The surface this nanobody covers on its target, a GrpB family protein from Actinomycetota, centres on a loop and the helix that follows it. Beside them lies a patch of strand and helix that mixes aromatic and charged side chains.

Target sequence: MGDISQTEPSEPVELIGGVEKRVIKVVPPDPAWSAKFAVERETIATALGVKAVRVDHIGSTSVPGLAAKPIIDIALSVGDVDREEDYLTDLITAGYQLRVREPGHRMVRTPDLGVHVHVCTAGSDWERRQLLFRDGLRYDESDRATYNSLKTQLAQRDWPDMNAYAAAKSPLITEITARAEKWAARSGWTV

Starting nanobody: EVQLVESGGGVVQPGGSLRLSCAASGFTISGYILYWYRQAAGIERELIASIDTGRDTFYVDSVKGRFTISRDNSENTMYLQMNSLRAEDTGLYYCTAVRNSEGFDYGPGGFYWGQGTLVTVSS

This is the structural model for those sequences.
Amino acid sequence: MGDISQTEPSEPVELIGGVEKRVIKVVPPDPAWSAKFAVERETIATALGVKAVRVDHIGSTSVPGLAAKPIIDIALSVGDVDREEDYLTDLITAGYQLRVREPGHRMVRTPDLGVHVHVCTAGSDWERRQLLFRDGLRYDESDRATYNSLKTQLAQRDWPDMNAYAAAKSPLITEITARAEKWAARSGWTV
Amino acid sequence: EVQLVESGGGVVQPGGSLRLSCAASGFTISGYILYWYRQAAGIERELIASIDTGRDTFYVDSVKGRFTISRDNSENTMYLQMNSLRAEDTGLYYCTAVRNSEGFDYGPGGFYWGQGTLVTVSS
């Protein structure tokens, strides 16, 4: 009989350090966010060289005019995200700390908690979805305004962690992504 | 099929108690952060309580001391014990299970929502 009930040790998602209580602040768009991303991109490029297939600014701070938590989200595309030996030690040496480990995705962050680097496989659906969401919001002013309004409204509430805040946004994110897929099909958008 | 199903809602007088259950199928809750939200008519869903994988809990001020969230990973179920109910507690109560993404939307498999169970507090 196979082991079907007690597969130790791993959970589907490993959260190094456990859940953290953080105050959710949504702030007006800050033109310094793109410069902060550029600094982090150079740090990552120096640490990984050719193993960094591409480094993209993603999330709300990558969309001009969009209010956001002041956390820079970055997509780092590597050859195979599940081969940690190709990138993780180099990122840790460069000053990042591993926070999330799961199949197909890792997240490392800066100690000041202001930068999240999401590692994914180049060409993956994960990579495409993040870039499509970003570019769809850059294009569609109506979706951008609606998303901005929801974030501001939700930011007025107490949240135990950032995951609860993200979950509250997820229905609208799903709608926006669906519209972005239609836009991509008719415009010829590609990663 | 992945589902979260709430139960235990109903009509109760002010000062009364209800226990809500949220049963998961198609996935194991042990790796998920679990939340209760409520939604009064015409208002957005509001978070009211959470319990993480280490059983650390959070409550908004309006329910603190009156509501207790718990989880039973062996029964793949979480609960909300609601005591000293008030008229303003009336609404649809939703459970959700969230895979940790540090606030980043991971996509399918990262968030599950139930359909809601109605709680009505009336005199």
């Amino acid at each position: 009989m196979g082991d079907i009930s007690q597969t130790e040790p791993s959970e589907p998602v490993e959260l190094i350090g456990g859940v953290e209580k953080r105050v959710i602040k949504v702030v007006p768009p800050d033109p310094a966010w793109s410069a902060k991303f550029a600094v982090e991109r150079e740090t990552i490029a120096t640490a990984l060289g050719v193993k960094a297939v591409r480094v993209d600014h993603i999330g709300s701070t990558s969309v001009p005019g969009l209010a956001a938590k002041p956390i820079i989200d970055i997509a780092l595309s590597v050859g195979d995200v599940d081969r940690e030996e190709d990138y993780l030690t180099d990122l840790i040496t460069a000053g990042y700390q591993l926070r999330v480990r799961e199949p197909g995705h890792r997240m490392v962050r800066t100690p000041d908690l202001g930068v999240h680097v999401h590692v994914c496989t180049a060409g993956s659906d994960w990579e495409r979805r993040q870039l499509l969401f970003r570019d769809g919001l850059r294009y569609d002013e109506s979706d951008r305004a609606t998303y901005n309004s929801l974030k501001t409204q939700l930011a007025q509430r107490d949240w135990p962690d950032m995951n609860a805040y993200a979950a509250a946004k997820s229905p609208l994110i799903t709608e926006i992504t669906a519209r972005a897929e239609k836009w991509a099909a008719r415009s010829g958008w590609t990663v | 099929e992945v589902q979260l199903v709430e139960s235990g809602g109903g009509v109760v007088q002010p000062g009364g108690s209800l226990r809500l259950s949220c049963a998961a199928s198609g996935f194991t809750i042990s790796g998920y952060i679990l939340y209760w939200y409520r939604q009064a008519a015409g208002i957005e869903r509001e978070l009211i309580a959470s319990i993480d994988t280490g059983r650390d809990t959070f409550y908004v001020d309006s329910v603190k001391g009156r509501f207790t969230i718990s989880r039973d990973n062996s029964e793949n179920t979480m609960y909300l014990q609601m005591n000293s109910l008030r008229a303003e507690d009336t609404g649809l109560y939703y459970c959700t299970a969230v895979r940790n993404s540090e606030g980043f939307d991971y996509g399918p498999g990262g968030f599950y929502w139930g359909q809601g169970t109605l709680v009505t507090v009336s005199s």

All structures here are modelled, and every outcome is predicted from the modelled interface rather than measured. Numbering runs sequentially along each chain, with no antibody scheme.

In the starting design, our first lead, binder Y35, Y37, L47 and F58 cover the target's stretch from D158 to A164. CDR3 hydrogen-bonds to target N163 and reaches across to H118, W126 and Q130.

Step 1 makes I33→Q and Y35→R in CDR1, and the variant is predicted to bind far worse. In the lead, binder I33 rests on target N163, while Y35 hydrogen-bonds to target D161 and the backbone of A164. Arginine might seem a natural partner for an aspartate, but the variant has no reliable placement on the target, so its contacts cannot be read.

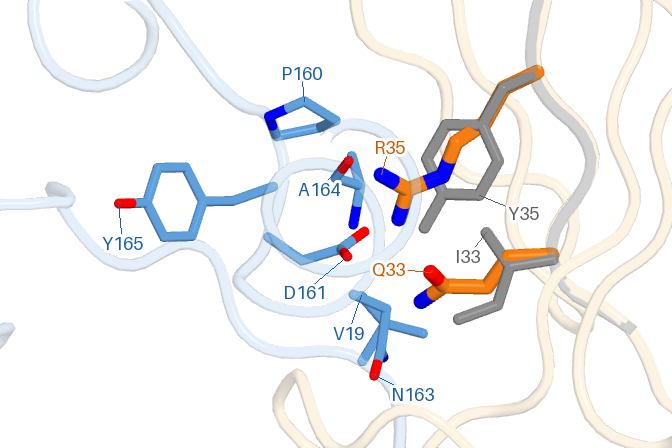
Y35→R and I33→Q overlaid on the lead's pose, with old side chains gray, new ones orange, and target residues including D161, N163 and A164 blue. Only one of the repeated predictions is pictured each time, with dashes for its possible hydrogen bonds; a bond that most other predictions lack is treated as absent in the text.

Step 2 pairs Y35→R with E102→L in CDR3, and predicted binding is greatly reduced. Leucine cannot keep the salt bridges from binder E102 to target R99 and R109. Again no dependable pose emerges, and the shared substitution draws suspicion to position 35.

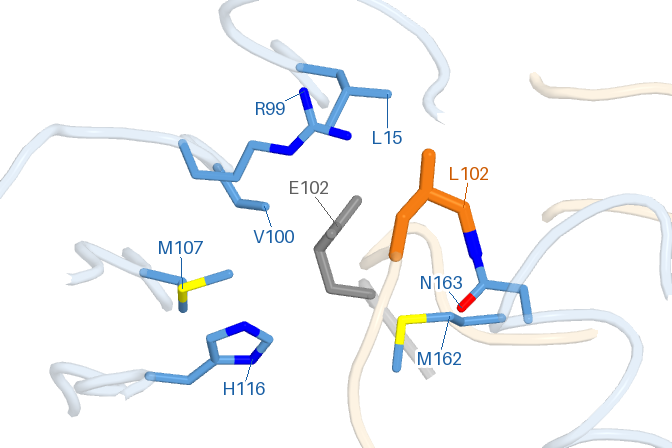
Binder E102→L, with target R99, M107, M162 and N163.

In step 3, F58→Q in CDR2 and G107→W in CDR3 leave predicted binding essentially unchanged. Binder F58 lies against target D158, W159 and P160, whereas glutamine only grazes K21 and P160. The tryptophan adds packing against target E102, so a gain may offset a loss. Neither substitution is kept.

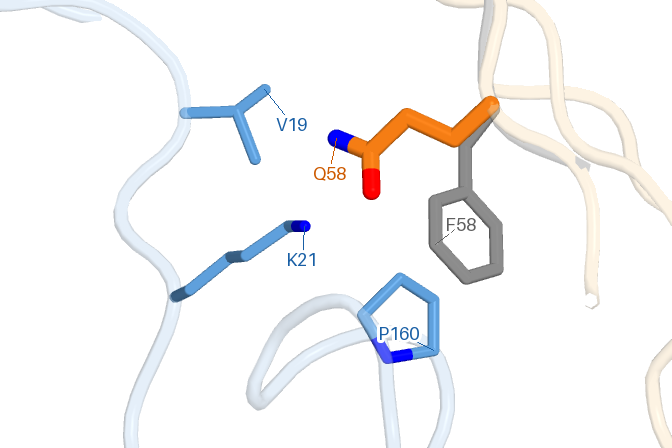
F58→Q near target V19, K21 and P160, with the old binder overlaid on the new pose.

Step 4, Y35→K with F111→Y in CDR3, underperforms badly in silico. Binder F111 had touched target S170, but the new side chains cannot be placed with confidence. Like arginine, lysine suggests that a positive charge near target D161 does not replace a tyrosine.

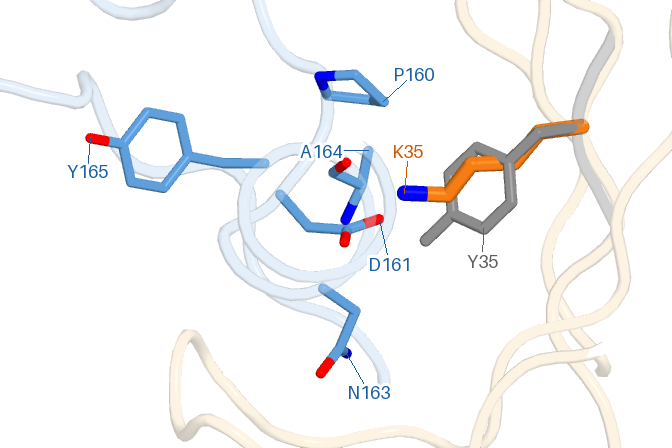
Y35→K overlaid on the lead's pose, with target D161, N163 and A164.

Step 5 combines Y35→R with R99→Y in CDR3 and is predicted to bind much worse. Besides removing Y35, it gives up the salt bridge from binder R99 to target E102. The model settles on no convincing complex, and the two costs cannot be separated.

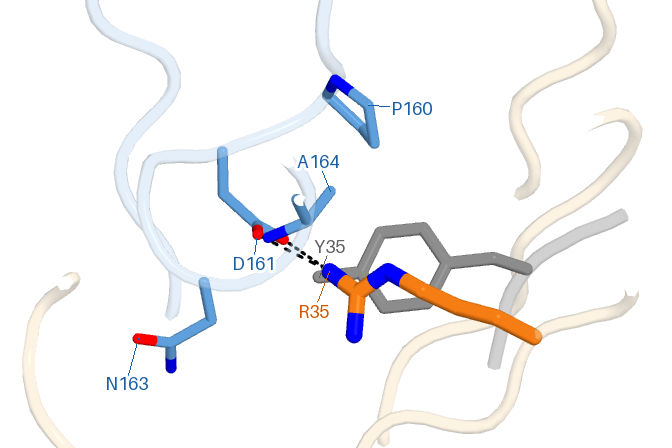
Y35→R, with target P160, D161, N163 and A164.

With I33→T and F58→Y, step 6 performs about like the lead in silico. Threonine trades packing on target N163 for a faint touch on D161. Tyrosine keeps only target P160 among the old ring's partners, while binder W113 picks up target P171. Positions 33 and 58 appear fairly tolerant, and the lead stays.

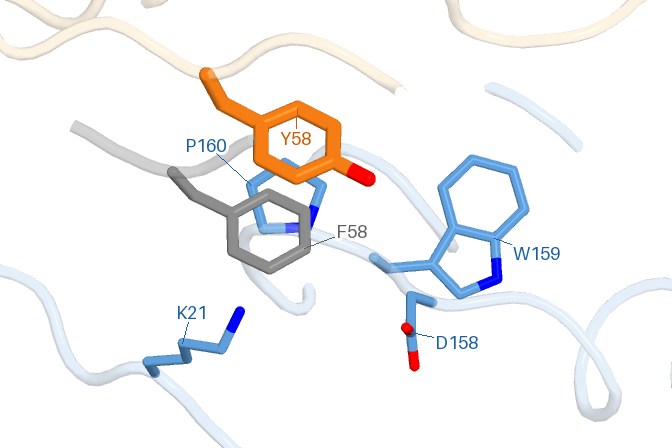
F58→Y, with target K21, D158, W159 and P160.

Step 7 puts N100→F and E102→Y into CDR3, and predicted binding holds level. Phenylalanine gives up a hydrogen bond to target N163 but spreads over the hydrophobic V13, L15 and V19. Binder Y102 loses the glutamate's salt bridges and meets target A166 in a shifted pose. New nonpolar contact may compensate for the lost polar bonds.

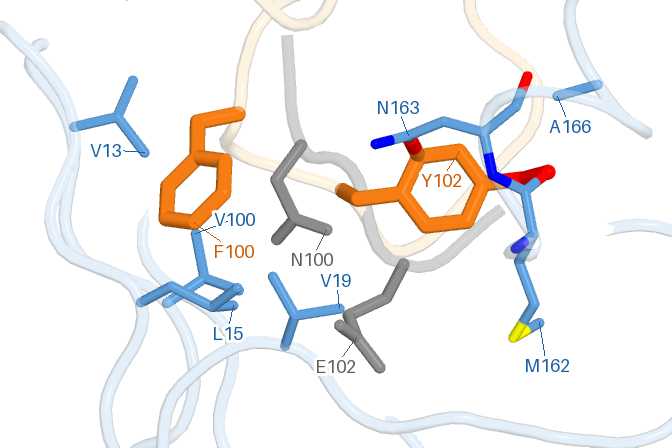
Binder E102→Y and N100→F, with target V13, L15, V19, N163 and A166.

Step 8 tries E102→Y with F104→L, and the variant is predicted to bind about as well as the lead. The pose moves, and binder Y102 hydrogen-bonds to target E102. The smaller leucine retains target D73, H118 and W126 but loses I58 and Q130. CDR3 seems to have several comparable arrangements, and the starting design remains the current lead.

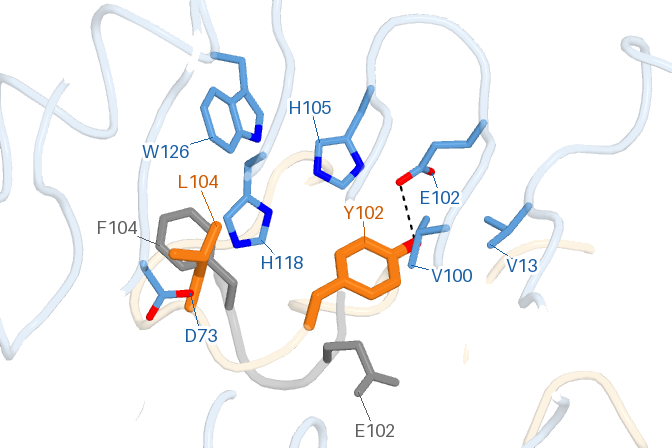
Binder E102→Y and F104→L, with target D73, E102, H105, H118 and W126.

Step 9 swaps two CDR3 aromatics, F104→Y and Y106→F, and outperforms the lead in silico. Binder Y104 now sits against target H105 and H118. Residue 106 leaves target E102, H105 and W126 for Q130 and F133, where a nonpolar ring plausibly suits the neighbouring phenylalanine. Framework residues E44 and R45 also gain packing on target L150 and P171, respectively. Neither substitution can be credited alone, and both are carried forward.

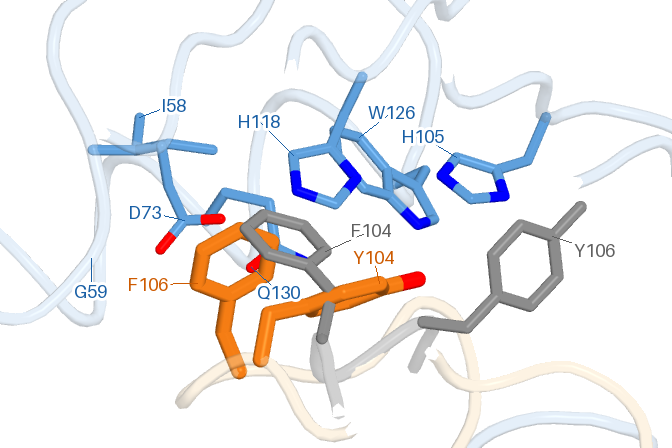
Y106→F and F104→Y near target H105, H118, W126 and Q130, with the old binder overlaid on the new pose.

In step 10, Y35→L and N100→L sharply reduce predicted binding. In the current lead, binder N100 only brushes target V13 and L15, whereas Y35 bonds to target D161 and lies against N163 and A164. The variant has no trustworthy pose, but the tyrosine looks the greater loss, since leucine offers neither ring nor hydroxyl.

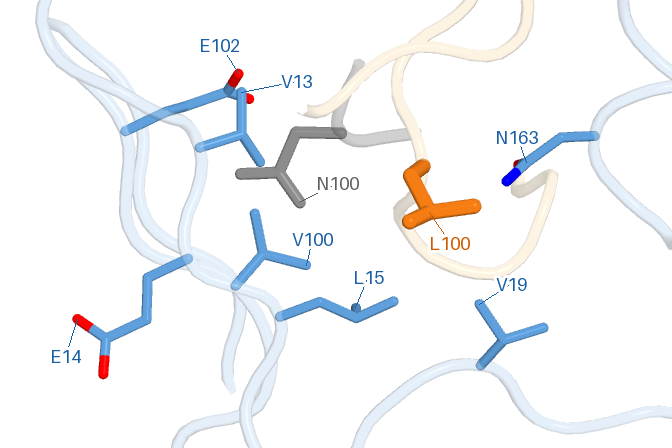
N100→L, with target V13, L15, V19 and N163.

Step 11 makes F27→Q in CDR1 and F106→S, with predicted binding about unchanged. Residue 27, previously without a steady partner, reaches target T7. Serine keeps little of the ring's contact with target Q130 and F133, and binder P108 moves from target E102 and H105 to R129. The ring at 106 may therefore be dispensable, although these new contacts could mask its loss. The lead is retained.

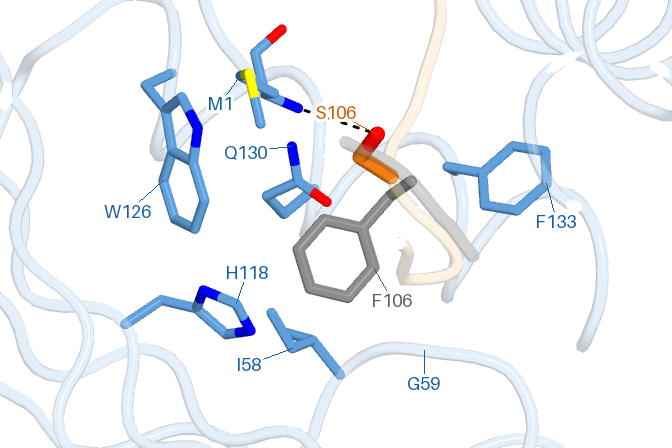
F106→S, with target W126, Q130 and F133.

Step 12 introduces T96→R and G103→R in CDR3 and underperforms in silico. Residue 96 goes from no steady contact to skimming target A167. The backbone of binder G103 had hydrogen-bonded to target K69 and N163; arginine instead pairs with target E102, but also approaches the positive R129. The pose shifts, and binder Y37 loses its hold on target A164 and A168. A new salt bridge can apparently come with costs that outweigh it.

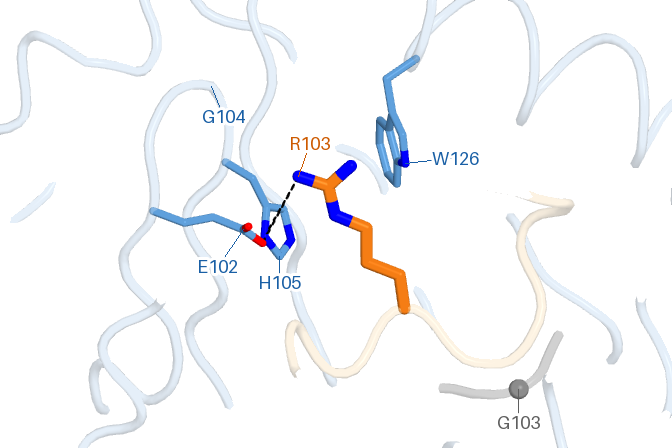
G103→R near target E102, H105 and W126, with the old binder overlaid on the new pose.

Step 13, Y35→K with G103→F, is predicted to bind far worse. It removes the tyrosine that bonds to target D161 and adds bulk where the binder's backbone meets target K69 and N163. Either could hurt, and the modelled complex is too uncertain to say how.

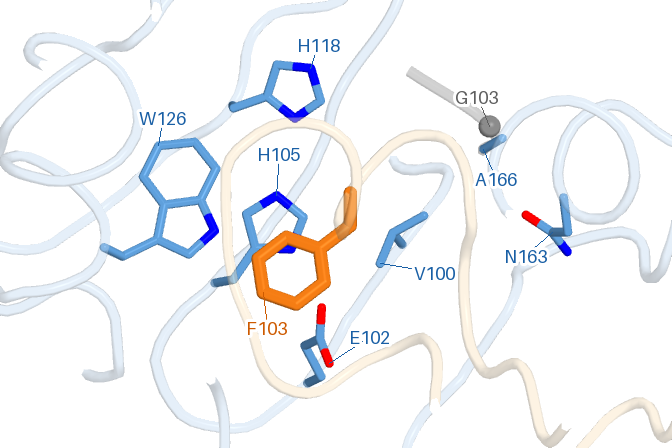
G103→F overlaid on the lead's pose, with target H105, H118, W126 and N163.

Step 14 makes S101→G and E102→R in CDR3, and predicted binding is improved. Binder S101 had hydrogen-bonded to target N163; now the backbone of R102 does so, while the glycine lightly touches target V13 and L15. The old glutamate's salt bridges to target R22, R99 and R109 vanish, as does its unfavourable approach to E20.

In the shifted pose, binder D105 gains a salt bridge to target K69 and packing on M162, and binder E44 pairs with target R157. Since the arginine forms no salt bridge itself, the benefit probably comes from reseating the binder, perhaps helped by glycine's flexibility. Both substitutions join the current lead.

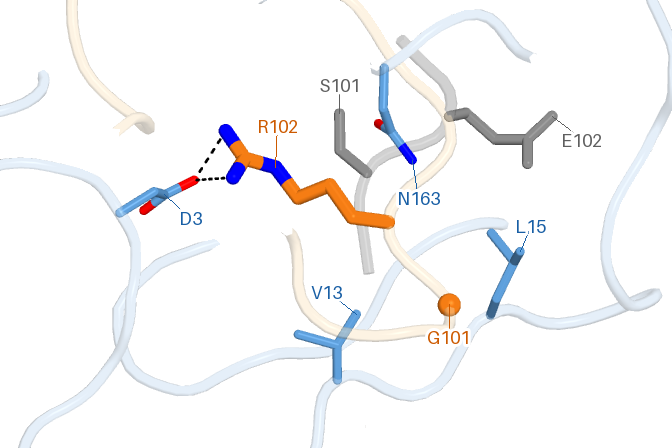
Binder E102→R and S101→G near target D3, V13, L15 and N163, with the old binder overlaid on the new pose.

In step 15, Y35→S with F111→T underperforms by a wide margin in silico. In the lead, these rings cover neighbouring ground: Y35 lies on target D161 and A164, and F111 on target A166, A167 and S170. No credible pose remains, and short hydroxyl-bearing side chains presumably cannot fill the same space.

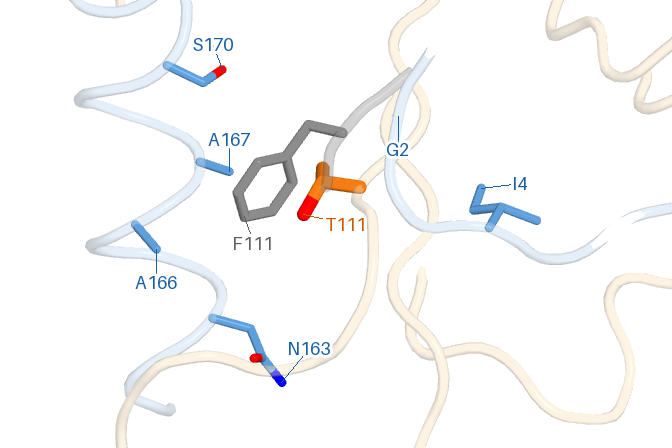
F111→T overlaid on the lead's pose, with target A166, A167 and S170.

Step 16 makes Y35→F and F111→Y, and predicted binding is again greatly reduced. Both rings survive, but position 35 loses the hydroxyl that bonds to target D161, and position 111 gains one near target A166 and A167. The variant cannot be reliably positioned. The result suggests that the Y35 hydroxyl matters, although F111→Y may share the blame.

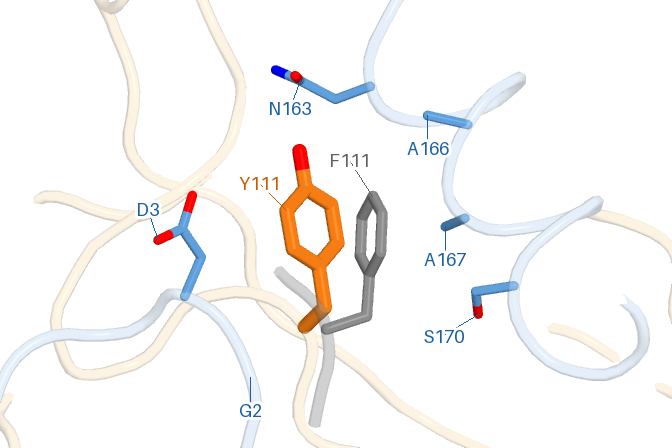
F111→Y overlaid on the lead's pose, with target N163, A166, A167 and S170.

Step 17 adds hydroxyls through F58→Y and F106→Y, and is predicted to bind worse. Residue 58 keeps target P160 but loses D158, and residue 106 exchanges packing on target W126 and Q130 for a backbone hydrogen bond to Q130. As the pose moves, binder Y104 leaves target H105 and H118, and binder D105 parts from target K69. The tolerance of F58→Y in step 6 points toward position 106, though that was a different background.

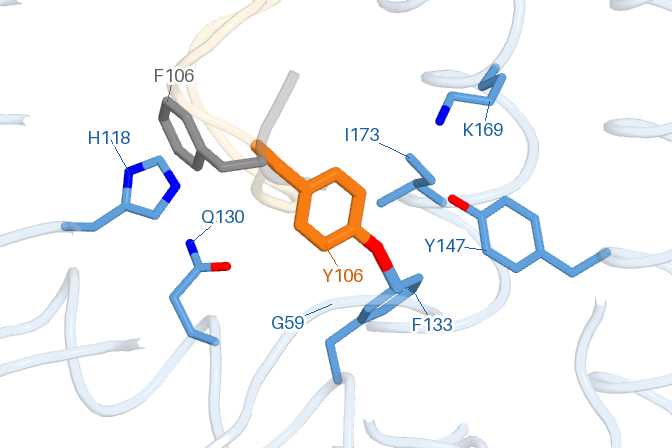
F106→Y, with target H118, Q130, F133 and K169.

Step 18 combines G54→D in CDR2 with P108→G in CDR3, and predicted binding is reduced. Position 54 has no stable contact before or after. The proline had nestled among target R129, Q130, F133 and I173, whereas glycine scarcely reaches I173. The pose shifts, and binder D105 trades target K69 and M162 for R129 and Q130. Losing proline's packing and rigidity is the likelier cause.

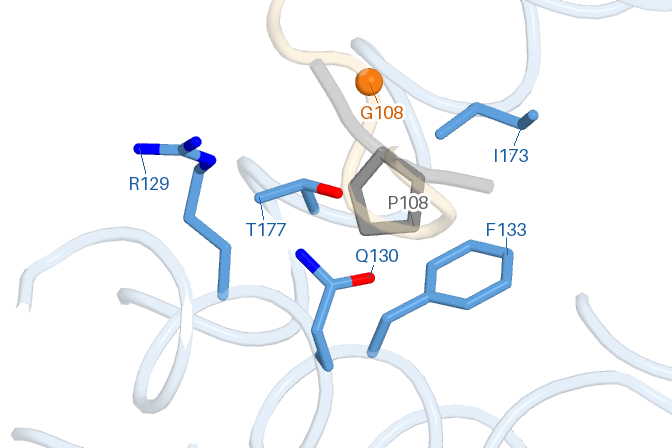
P108→G, with target R129, Q130, F133, I173 and T177.

The best design is the lead from step 14, carrying S101→G, E102→R, F104→Y and Y106→F. It is predicted to bind far better than the start, with moderate confidence in its modelled interface.

Final sequence: EVQLVESGGGVVQPGGSLRLSCAASGFTISGYILYWYRQAAGIERELIASIDTGRDTFYVDSVKGRFTISRDNSENTMYLQMNSLRAEDTGLYYCTAVRNGRGYDFGPGGFYWGQGTLVTVSS

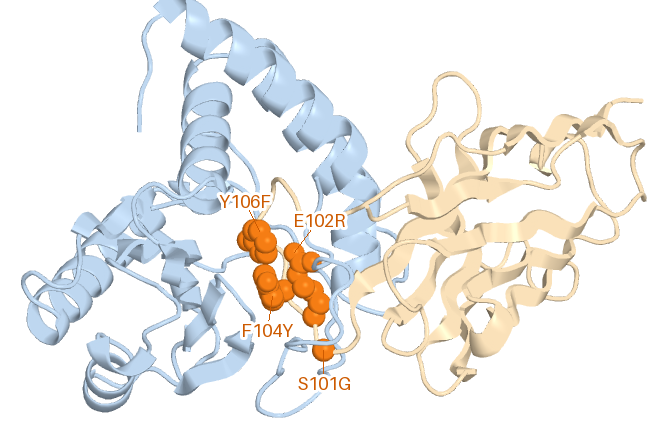
The whole final complex, with the target pale blue, the binder pale orange, and side chains that differ from the start as orange spheres.

What does this target want from a binder? The predictions favor, above all, tyrosine at binder position 35, with its ring against target A164 and its hydroxyl at D161. Every variant with R, K, L, S or F there is predicted to bind far worse, although each also carries a second substitution. Around it, binder Y37, L47, F111 and W113 cover the target's loop and alanine-rich helix with large side chains, and binder E44 pairs with target R157.

In CDR3, the predictions favor G101 with R102, and Y104 with F106, each supported as a pair. This arrangement sets binder Y104 against target H105 and H118, the acidic D105 beside target K69 and K169, and P108 against target F133 and I173. Binder positions 33, 58 and 100 look more forgiving, and 106 tolerates serine in an earlier lead. The changes to avoid are replacing Y35 and, on thinner evidence, putting bulk at 103, restoring tyrosine at 106, or exchanging P108 for glycine.